The target was UPF0301 protein O6P33_01355, from Gammaproteobacteria. Its binding site combined a hydrophobic patch, formed by helix, strand and loop residues, with neighbouring loops bearing proline, polar and acidic side chains.

Target sequence: MSSAFPSLAGHFLIAMPTMTDPAFAQSVVYLLAHDAEGALGLIINRHMDLTLAEVFAQLQPEDASFDPAHNQEIFNGGPVQAELGFVLHQRGPEFQGTTHFGELALTSSKDALLAIAQGDGPTPSMIALGHAGWGAGQIEDELRANAWLSCPADHKIIFDTPIAERRSAAAALLGVDLDRLSHQVGHS

Starting sequence of the 65-residue minibinder: NSEDDFERELRRALAELERAFRKWMRYYERAARGEVSEEELERRERRYERAYRNVARLTLRRMAQ

Folding the sequences together gives this model.
Amino acid sequence: MSSAFPSLAGHFLIAMPTMTDPAFAQSVVYLLAHDAEGALGLIINRHMDLTLAEVFAQLQPEDASFDPAHNQEIFNGGPVQAELGFVLHQRGPEFQGTTHFGELALTSSKDALLAIAQGDGPTPSMIALGHAGWGAGQIEDELRANAWLSCPADHKIIFDTPIAERRSAAAALLGVDLDRLSHQVGHS
Amino acid sequence: NSEDDFERELRRALAELERAFRKWMRYYERAARGEVSEEELERRERRYERAYRNVARLTLRRMAQ
């Protein structure tokens, strides 16, 4: 008997059509960490209809140091700690408070944000607020309940794939057609 | 414009986000039971999205300062 559940860090979780939590319905999550104490992930297919340019326009416009060539969308990373903004980026560059998660890194300090705005930022990167969190045993219970499909992530899906295509692209890594699964689940 | 004003604004924005999220959750469950229209559910989702966008603007503005 195995004494440990295998870690899903670096995997996608793909919400099954039966997902009942609207925060996660139709979502794909990238898991940054997974151990006996729980898991940490980011929803990668939800935008906030907000861009970095719009954020910088709210600052003193004559003082804003923003290069429009480096605009990007802001993402809704999940419902936990919605007031915390951060940058998910390729590991390599170090900013104030950079935390490493395998080949990726997460930085919640202004130096990373300003670097992106000025064209000196980490590449690739994704700016988000909030995250997804699971307590001890929770993600394992949800997997047993068939709330999620899981597969090793392809980082191009996080950074290069159009947001509306990310969930179907993640499912395609498993050879799964999500439209067929919704049909098979059946609705009254 | 004081730091106290910003903190009050953020606190109000977070409270609205929580209210909008809870209402969206309730409408989602009701829509699954056929008790509300798709249009009513979409309005609640849009309110949640706007509330979160407002939090994002405040948070990222402070972070950039």
């Amino acid at each position: 008997m195995s004494s440990a559940f295998p870690s899903l860090a670096g995997h996608f979780l793909i919400a099954m059509p039966t997902m009942t939590d609207p925060a996660f319905a139709q979502s794909v999550v990238y898991l940054l960490a997974h151990d006996a104490e729980g898991a940490l992930g980011l929803i990668i297919n939800r935008h906030m209809d907000l861009t970095l340019a719009e954020v910088f326009a709210q600052l003193q416009p004559e003082d804003a140091s923003f290069d429009p060539a480096h605009n990007q969308e802001i993402f809704n990373g999940g419902p936990v700690q919605a007031e915390l903004g951060f940058v998910l980026h390729q590991r390599g560059p170090e900013f104030q408070g950079t935390t490493h998660f395998g080949e990726l890194a997460l930085t919640s300090s202004k130096d990373a944000l300003l670097a992106i705005a000025q064209g000196d930022g980490p590449t690739p990167s994704m700016i988000a607020l909030g995250h997804a969190g699971w307590g001890a045993g929770q993600i394992e219970d949800e997997l047993r309940a068939n709330a999620w499909l899981s597969c090793p992530a392809d980082h191009k899906i996080i950074f290069d794939t159009p947001i509306a295509e990310r969930r179907s692209a993640a499912a395609a890594l498993l050879g799964v057609d999500l439209d067929r699964l919704s049909h098979q689940v059946g609705h009254s | 414009n004081s730091e106290d004003d910003f903190e009050r604004e953020l606190r109000r924005a977070l409270a609205e986000l929580e209210r909008a999220f809870r209402k969206w959750m309730r409408y989602y469950e009701r829509a699954a039971r056929g008790e509300v229209s798709e249009e009513e559910l979409e309005r609640r989702e849009r309110r949640y999205e706007r509330a979160y966008r407002n939090v994002a603007r405040l948070t990222l503005r402070r972070m950039a300062q």

The binder's first helix lay against target T20, P22, A23 and E83. Its second ran from target N76, past M48, L50 and L129, towards F56 and L113. All structures and effects on binding came from computational prediction, and none was measured. Each trial altered the running best, initially the starting design, and was compared with it. Substitutions always refer to the binder.

## Trial 1: M63A and A64Y

With M63A and A64Y in place, predicted binding fell sharply. Binder M63 had reached target G85, S108, S109, K110 and L113, while binder A64 rested against target F56. The variant could not be placed reliably on the target. Removing methionine's long side chain may have left a gap, or tyrosine may have crowded its neighbours. The pair was discarded.

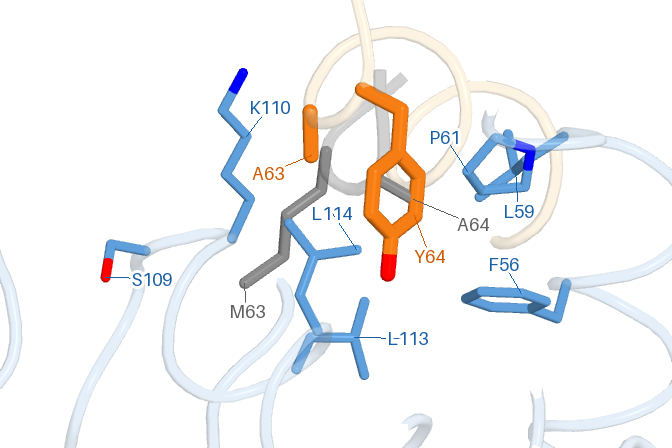
M63A and A64Y near target F56, K110 and L113, with old side chains in gray, new ones in orange and target residues in blue. These views use one predicted model apiece and draw its polar contacts as dashes; the text goes by what most predictions agree on, which may be fewer bonds.

## Trial 2: Y48F and R53I

The variant carrying Y48F and R53I was predicted to have much lower affinity and was set aside. Binder Y48 had hydrogen-bonded to target N76, and binder R53 had lain along target D49 and L50. Phenylalanine lacks tyrosine's hydroxyl, and isoleucine offers no positive charge to an aspartate. Either loss could explain why no dependable complex emerged.

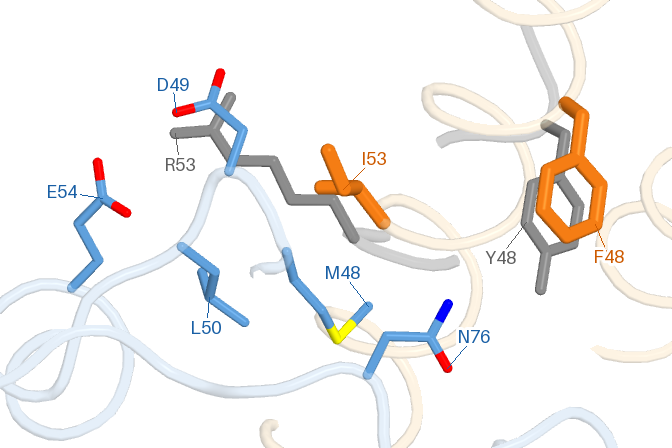
Y48F and R53I with target D49, L50 and N76.

## Trial 3: A56Y and R57S

In terms of predicted binding, A56Y with R57S was a large step backward from the running best. Binder A56 had fitted against target M48 and L129, and binder R57 had touched target L50 and Q58. The variant's position was uncertain, and it was dropped. An aromatic ring may not have fitted where a methyl group had sufficed, although shortening residue 57 could also have contributed.

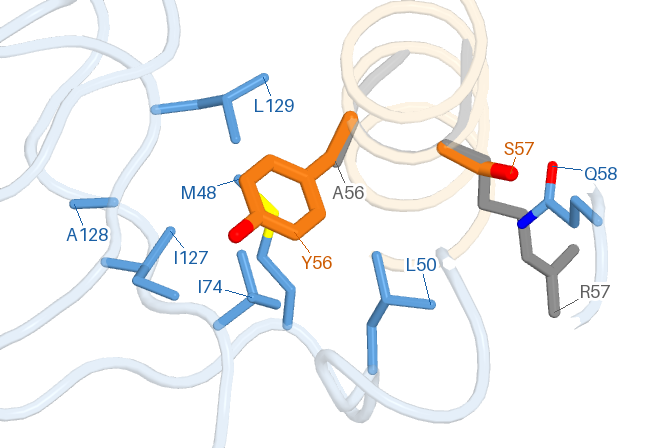
A56Y and R57S laid onto the earlier design's pose, near target M48, L50, Q58 and L129.

## Trial 4: V55K and L60A

The binder next received V55K and L60A, and the computed outcome was a steep decline. Binder V55 had only grazed target A82, E83 and L129, but binder L60 had nestled among target V55, I74, I127 and L129. Alanine would leave much of that hydrophobic hollow empty, a plausible cause, though the lysine's role was not isolated. No credible complex was obtained, and neither substitution was kept.

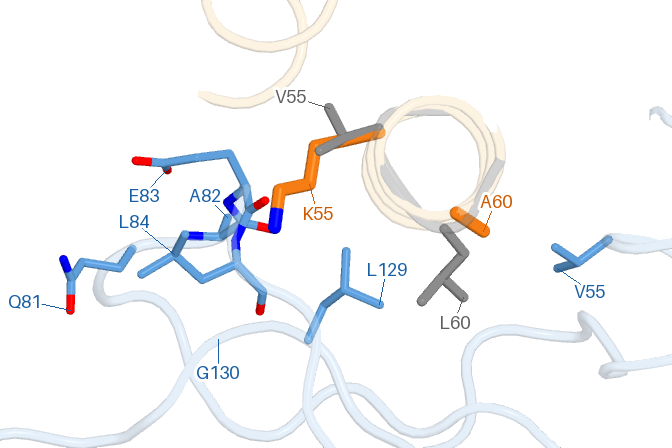
V55K and L60A laid onto the earlier design's pose, near target V55, A82, E83 and L129.

## Trial 5: L60Q and R61Y

With L60Q and R61Y, modelled binding dropped markedly. Glutamine is close to leucine in size, but its amide would find few hydrogen-bond partners among the target's V55, I74, I127 and L129. Tyrosine meanwhile replaced a flexible arginine that had contacted target Q58 and L59. The variant had no well-defined placement, so these explanations remained inferences, and the running best stood.

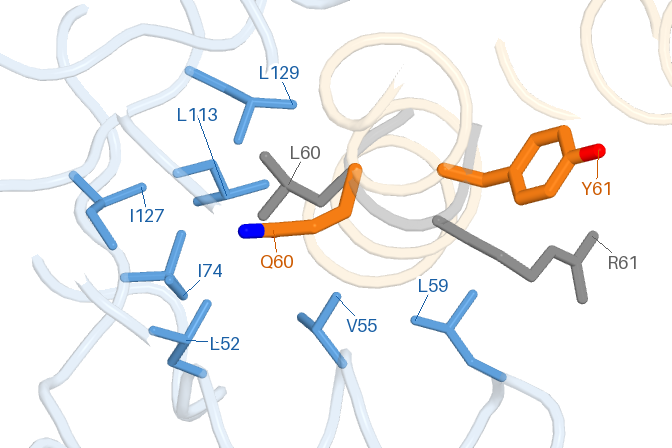
L60Q and R61Y laid onto the earlier design's pose, near target V55, L59, I74 and L129.

## Trial 6: Y48R and V55L

The Y48R and V55L variant was predicted to be strongly affinity-lowering and was not retained. It replaced the tyrosine bonded to target N76 and enlarged the valine at the edge of target A82, E83 and L129. No reliable arrangement was found. Arginine can donate hydrogen bonds but may not reproduce the geometry of a tyrosine hydroxyl, and leucine may have lacked room.

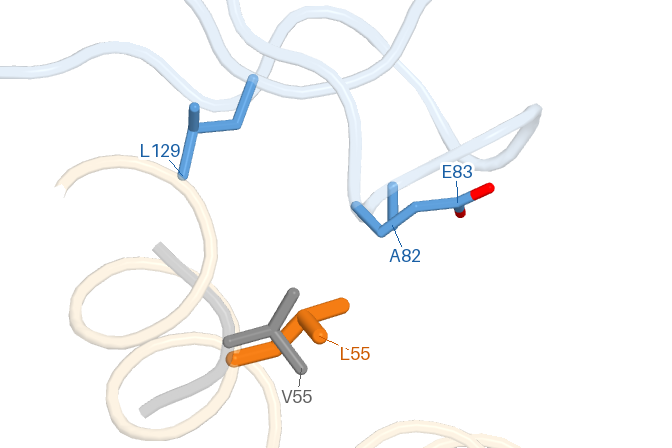
V55L beside target A82, E83 and L129.

## Trial 7: R53K and R61K

For predicted binding, R53K with R61K was an improvement over the running best, and both were carried forward. Binder K53 preserved the contacts with target D49 and L50, adding a salt bridge to D49 and a hydrogen bond to its backbone. Binder K61 still touched target Q58 but no longer L59, and binder T59 lost its hydrogen bond to the backbone of target E83. Lysine's compact charged tip may have suited D49 better, although the two substitutions were not tested apart.

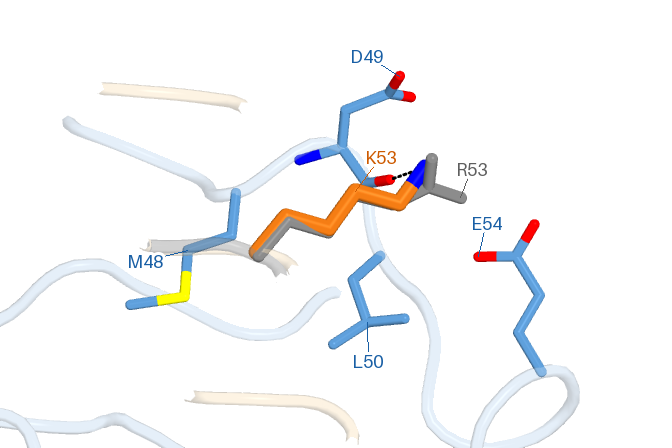
R53K beside target M48, D49, L50 and E54.

## Trial 8: L14E

A single change, L14E, brought a large decline in computed binding and was discarded. Binder L14, in the first helix, had rested against target E83. Glutamate replaced its hydrophobic surface with a negative charge next to another carboxylate. Repulsion or lost packing could account for the absence of a convincing complex.

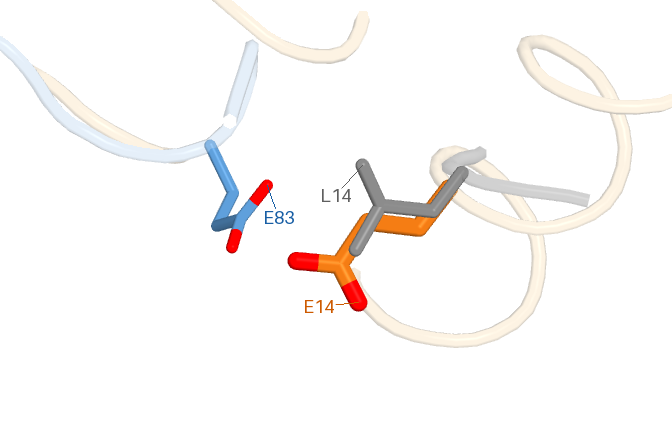
L14E beside target E83.

## Trial 9: L14D

With L14D in place, predicted binding fell heavily, and the running best was unchanged. The leucine facing target E83 again gave way to an acid, and again the binder could not be positioned with confidence. Shortening the acidic side chain thus offered no rescue, and aspartate is also less favourable in a helix.

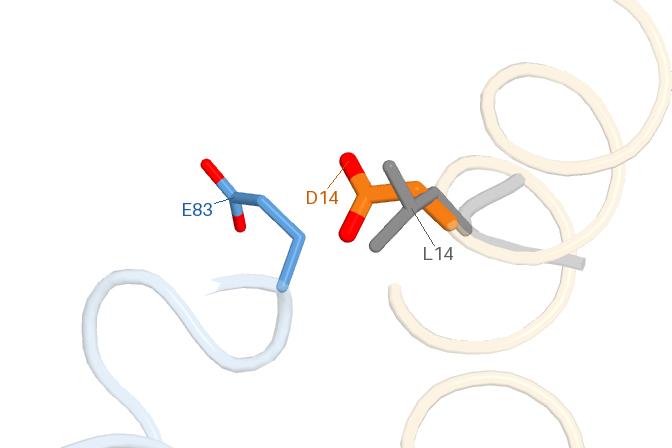
L14D beside target E83.

## Trial 10: T59F and L60Q

The variant combining T59F and L60Q was computed to have far lower affinity and was dropped. Binder T59 had touched target L129, beside the hollow occupied by binder L60. No trustworthy complex was modelled. Glutamine at 60 had now fared poorly with two different partners, which suggested a cost to burying its polar group, though the bulky phenylalanine may also have interfered.

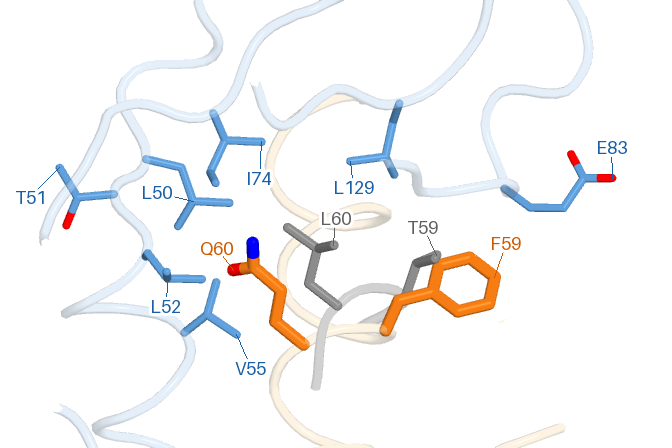
T59F and L60Q laid onto the earlier design's pose, near target V55, I74, E83 and L129.

## Trial 11: R57V

In terms of modelled binding, R57V was a step forward, and it joined the running best. The arginine had contacted target Q58, whereas valine lay against target L50. Binder K61 regained contact with target L59, while binder W24, Y52 and K53 lost packing against target A23, L129 and D49, respectively. Since this substitution came alone, the gain was its own, probably because a compact hydrophobic group suited the target's leucine.

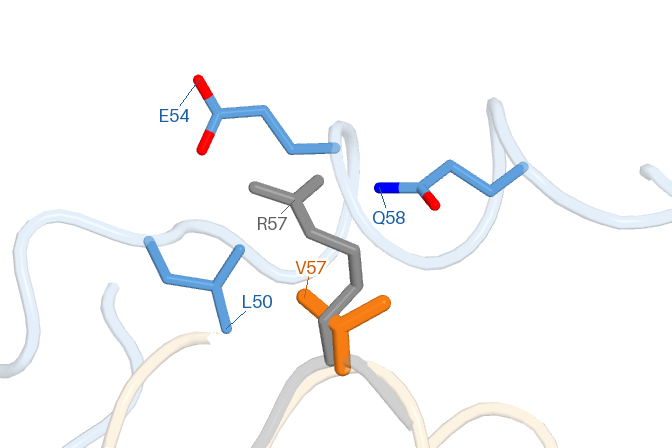
R57V near target L50, E54 and Q58.

## Trial 12: L14Y and V55W

Two changes were made, L14Y and V55W, and the predicted outcome was a severe decline. Binder L14 had contacted target E83, and binder V55 had brushed target A82, E83 and L129. Two large aromatic groups directed at the same loop may have overcrowded it. The variant had no reliable placement and was not kept.

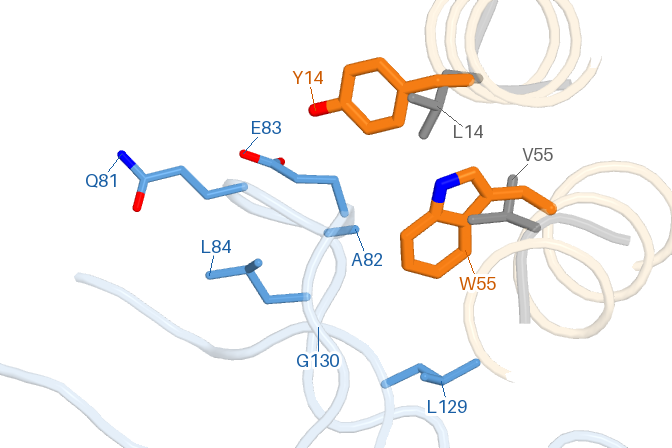
L14Y and V55W near target A82, E83 and L129.

## Trial 13: Y28H and L60K

With Y28H and L60K in place, expected binding fell greatly, and the pair was discarded. Binder Y28 had covered target T20 and P22, and binder L60 had met target V55, I74 and L129. Histidine offers a smaller, more polar ring, while lysine would bring a charge into hydrophobic surroundings. The complex was too uncertain to interpret, but every variant lacking L60 had now fared this way.

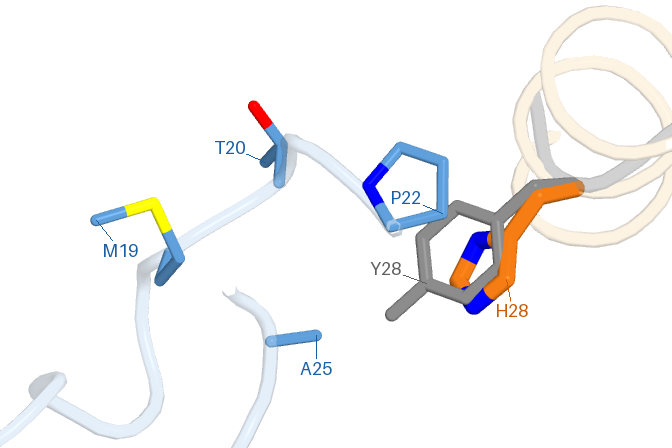
Y28H laid onto the earlier design's pose, near target T20, P22 and A25.

## Trial 14: L14Y and K53R

The L14Y and K53R variant was predicted to lower affinity substantially and was not carried forward. Binder residue 14 exchanged contact with target E83 for A82. Binder R53, like the lysine, touched target L50 and bonded to the D49 backbone, and it added a salt bridge to target E54. Binder Y52 also gained a hydrogen bond to target N76. These contacts did not explain the decline, which showed that extra polar interactions need not improve a prediction.

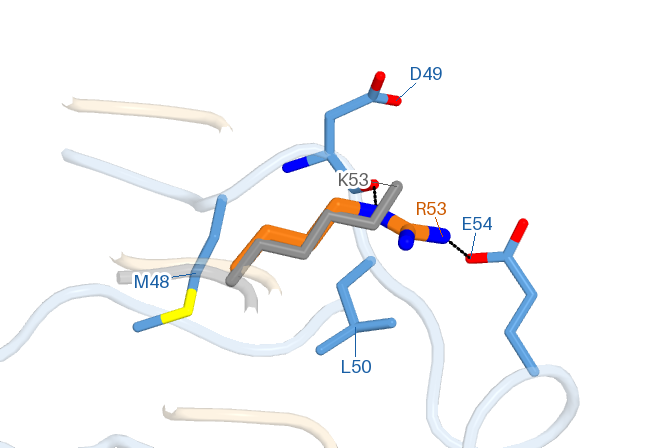
K53R beside target D49, L50 and E54.

## Trial 15: Y52Q and A64F

For computed binding, Y52Q with A64F was a step backward from the running best, which was retained. Binder Y52 had lain against target M48, N76 and A82 and bonded to the backbone of G78 and L129. Glutamine offered only a hydrogen bond to N76. Binder F64 extended beyond target F56 to L59, K110, L113 and L114, but binder L60 lost target I74, and binder M63 traded target G85 and S108 for K110. Loss of the ring at 52, or displacement by the new one at 64, may have outweighed the added contacts.

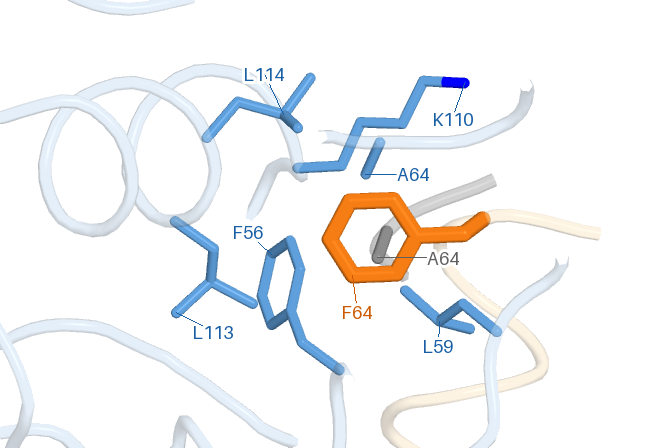
A64F among target F56, L59, K110, L113 and L114.

## Trial 16: M25R and Y28F

The first helix was changed by M25R and Y28F, and the predicted outcome for binding was an improvement. Binder R25 touched target P22, as methionine had. Binder F28 kept target T20 and P22 and additionally reached A25. A ring without a hydroxyl may have suited this small, largely nonpolar patch, and arginine brought positive charge near target D21. Both were carried forward, with their shares unresolved.

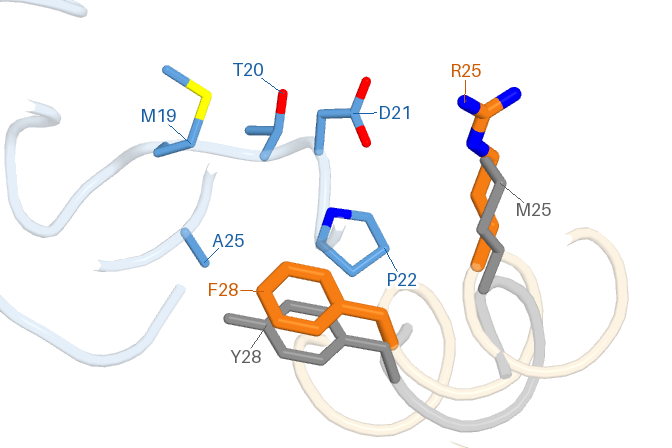
M25R and Y28F near target T20, D21, P22 and A25.

## Trial 17: F21M and T59V

With F21M and T59V in place, predicted binding rose, and this variant became the running best. Binder M21 maintained contact with target A23. Binder V59 kept target E83 and L129 but lost L84. Elsewhere, binder L14 gained target A82, and binder M63 lost target S108 and S109. The contacts gave no clear explanation. Valine retains threonine's shape without its hydroxyl, which no longer bonded to the target, so it may have been the better neighbour for L129, but methionine could equally have contributed.

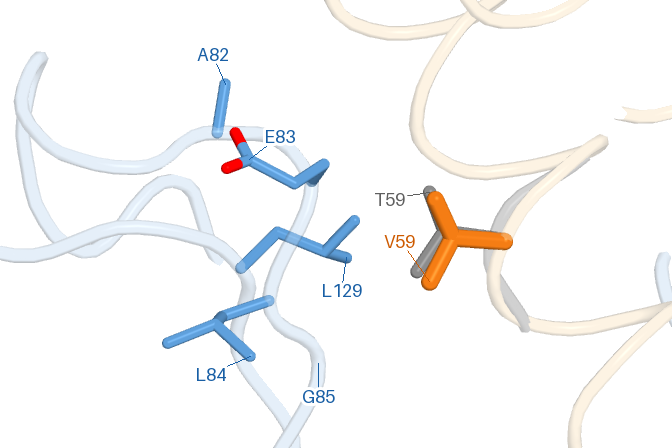
T59V near target E83, L84 and L129.

## Trial 18: Y52F and A64L

The Y52F and A64L variant was predicted to preserve affinity at about the same level and was not adopted. Binder F52 retained the ring contacts with target M48, N76, A82 and L129 but lost the backbone hydrogen bonds to G78 and L129. Binder L64 reached target L59, L113 and L114 as well as F56. Binder W24 regained target A23 and binder K53 its salt bridge to target D49, while binder L14 lost target A82. Added packing may have offset the lost hydrogen bonds, or both substitutions may have mattered little.

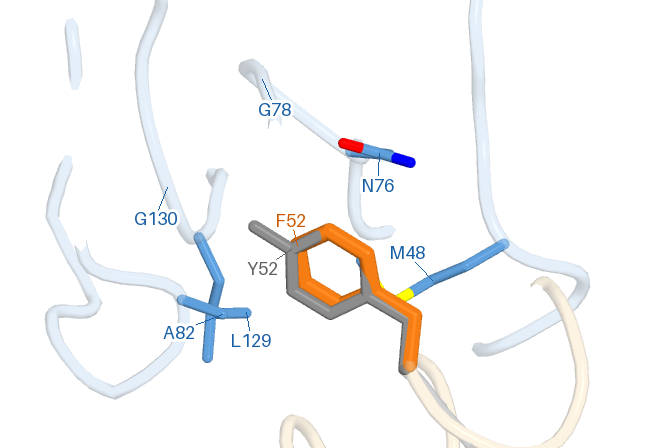
Y52F near target M48, N76, G78, A82 and L129.

## The final design

The best design came from trial 17 and carried F21M, M25R, Y28F, R53K, R57V, T59V and R61K.

Final sequence: NSEDDFERELRRALAELERAMRKWRRYFERAARGEVSEEELERRERRYERAYKNVAVLVLKRMAQ

Its predicted binding was far better than that of the starting design, and its interface was modelled with confidence. In this model, binder R25 formed a salt bridge with target D21, and binder K53 bonded to the backbone of target D49 without a salt bridge.

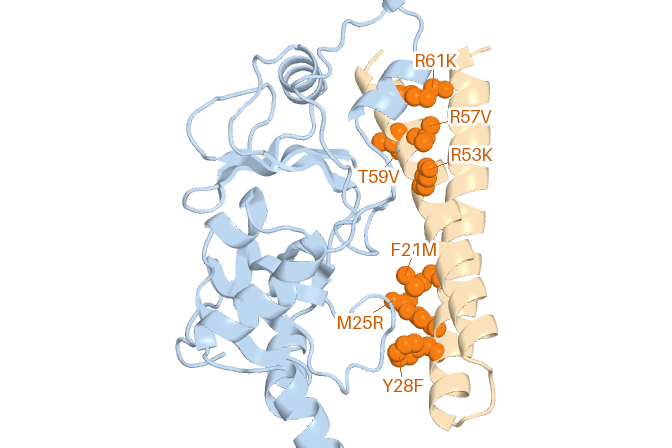
The whole final complex, with the target in pale blue, the binder in pale orange and side chains that differ from the start as orange spheres.

## What the target favoured

The predictions favoured a hydrophobic face on the binder's second helix: leucine at 60 against target V55, I74 and L129, alanine at 56 against M48 and L129, valine at 57 against L50, and valine at 59 against E83 and L129. Binder position 52 appeared to need an aromatic ring, with the hydroxyl dispensable at least alongside A64L. The best design also kept binder Y48 bonded to target N76, binder M63 against target G85 and L113, and lysines at 53 and 61 beside target D49 and Q58.

On the first helix, the predictions favoured leucine at 14 beside target A82 and E83, and M21, W24, R25 and F28 around the target loop from T20 to A25.

The clearest thing to avoid was an acid at binder position 14. Large predicted losses also accompanied tyrosine at 14, small, polar or charged residues at 60, larger residues at 55, aromatic rings at 56 or 59, and replacement of Y48 or M63. Those substitutions were all made in pairs, so each was a caution whose individual cost remained unknown.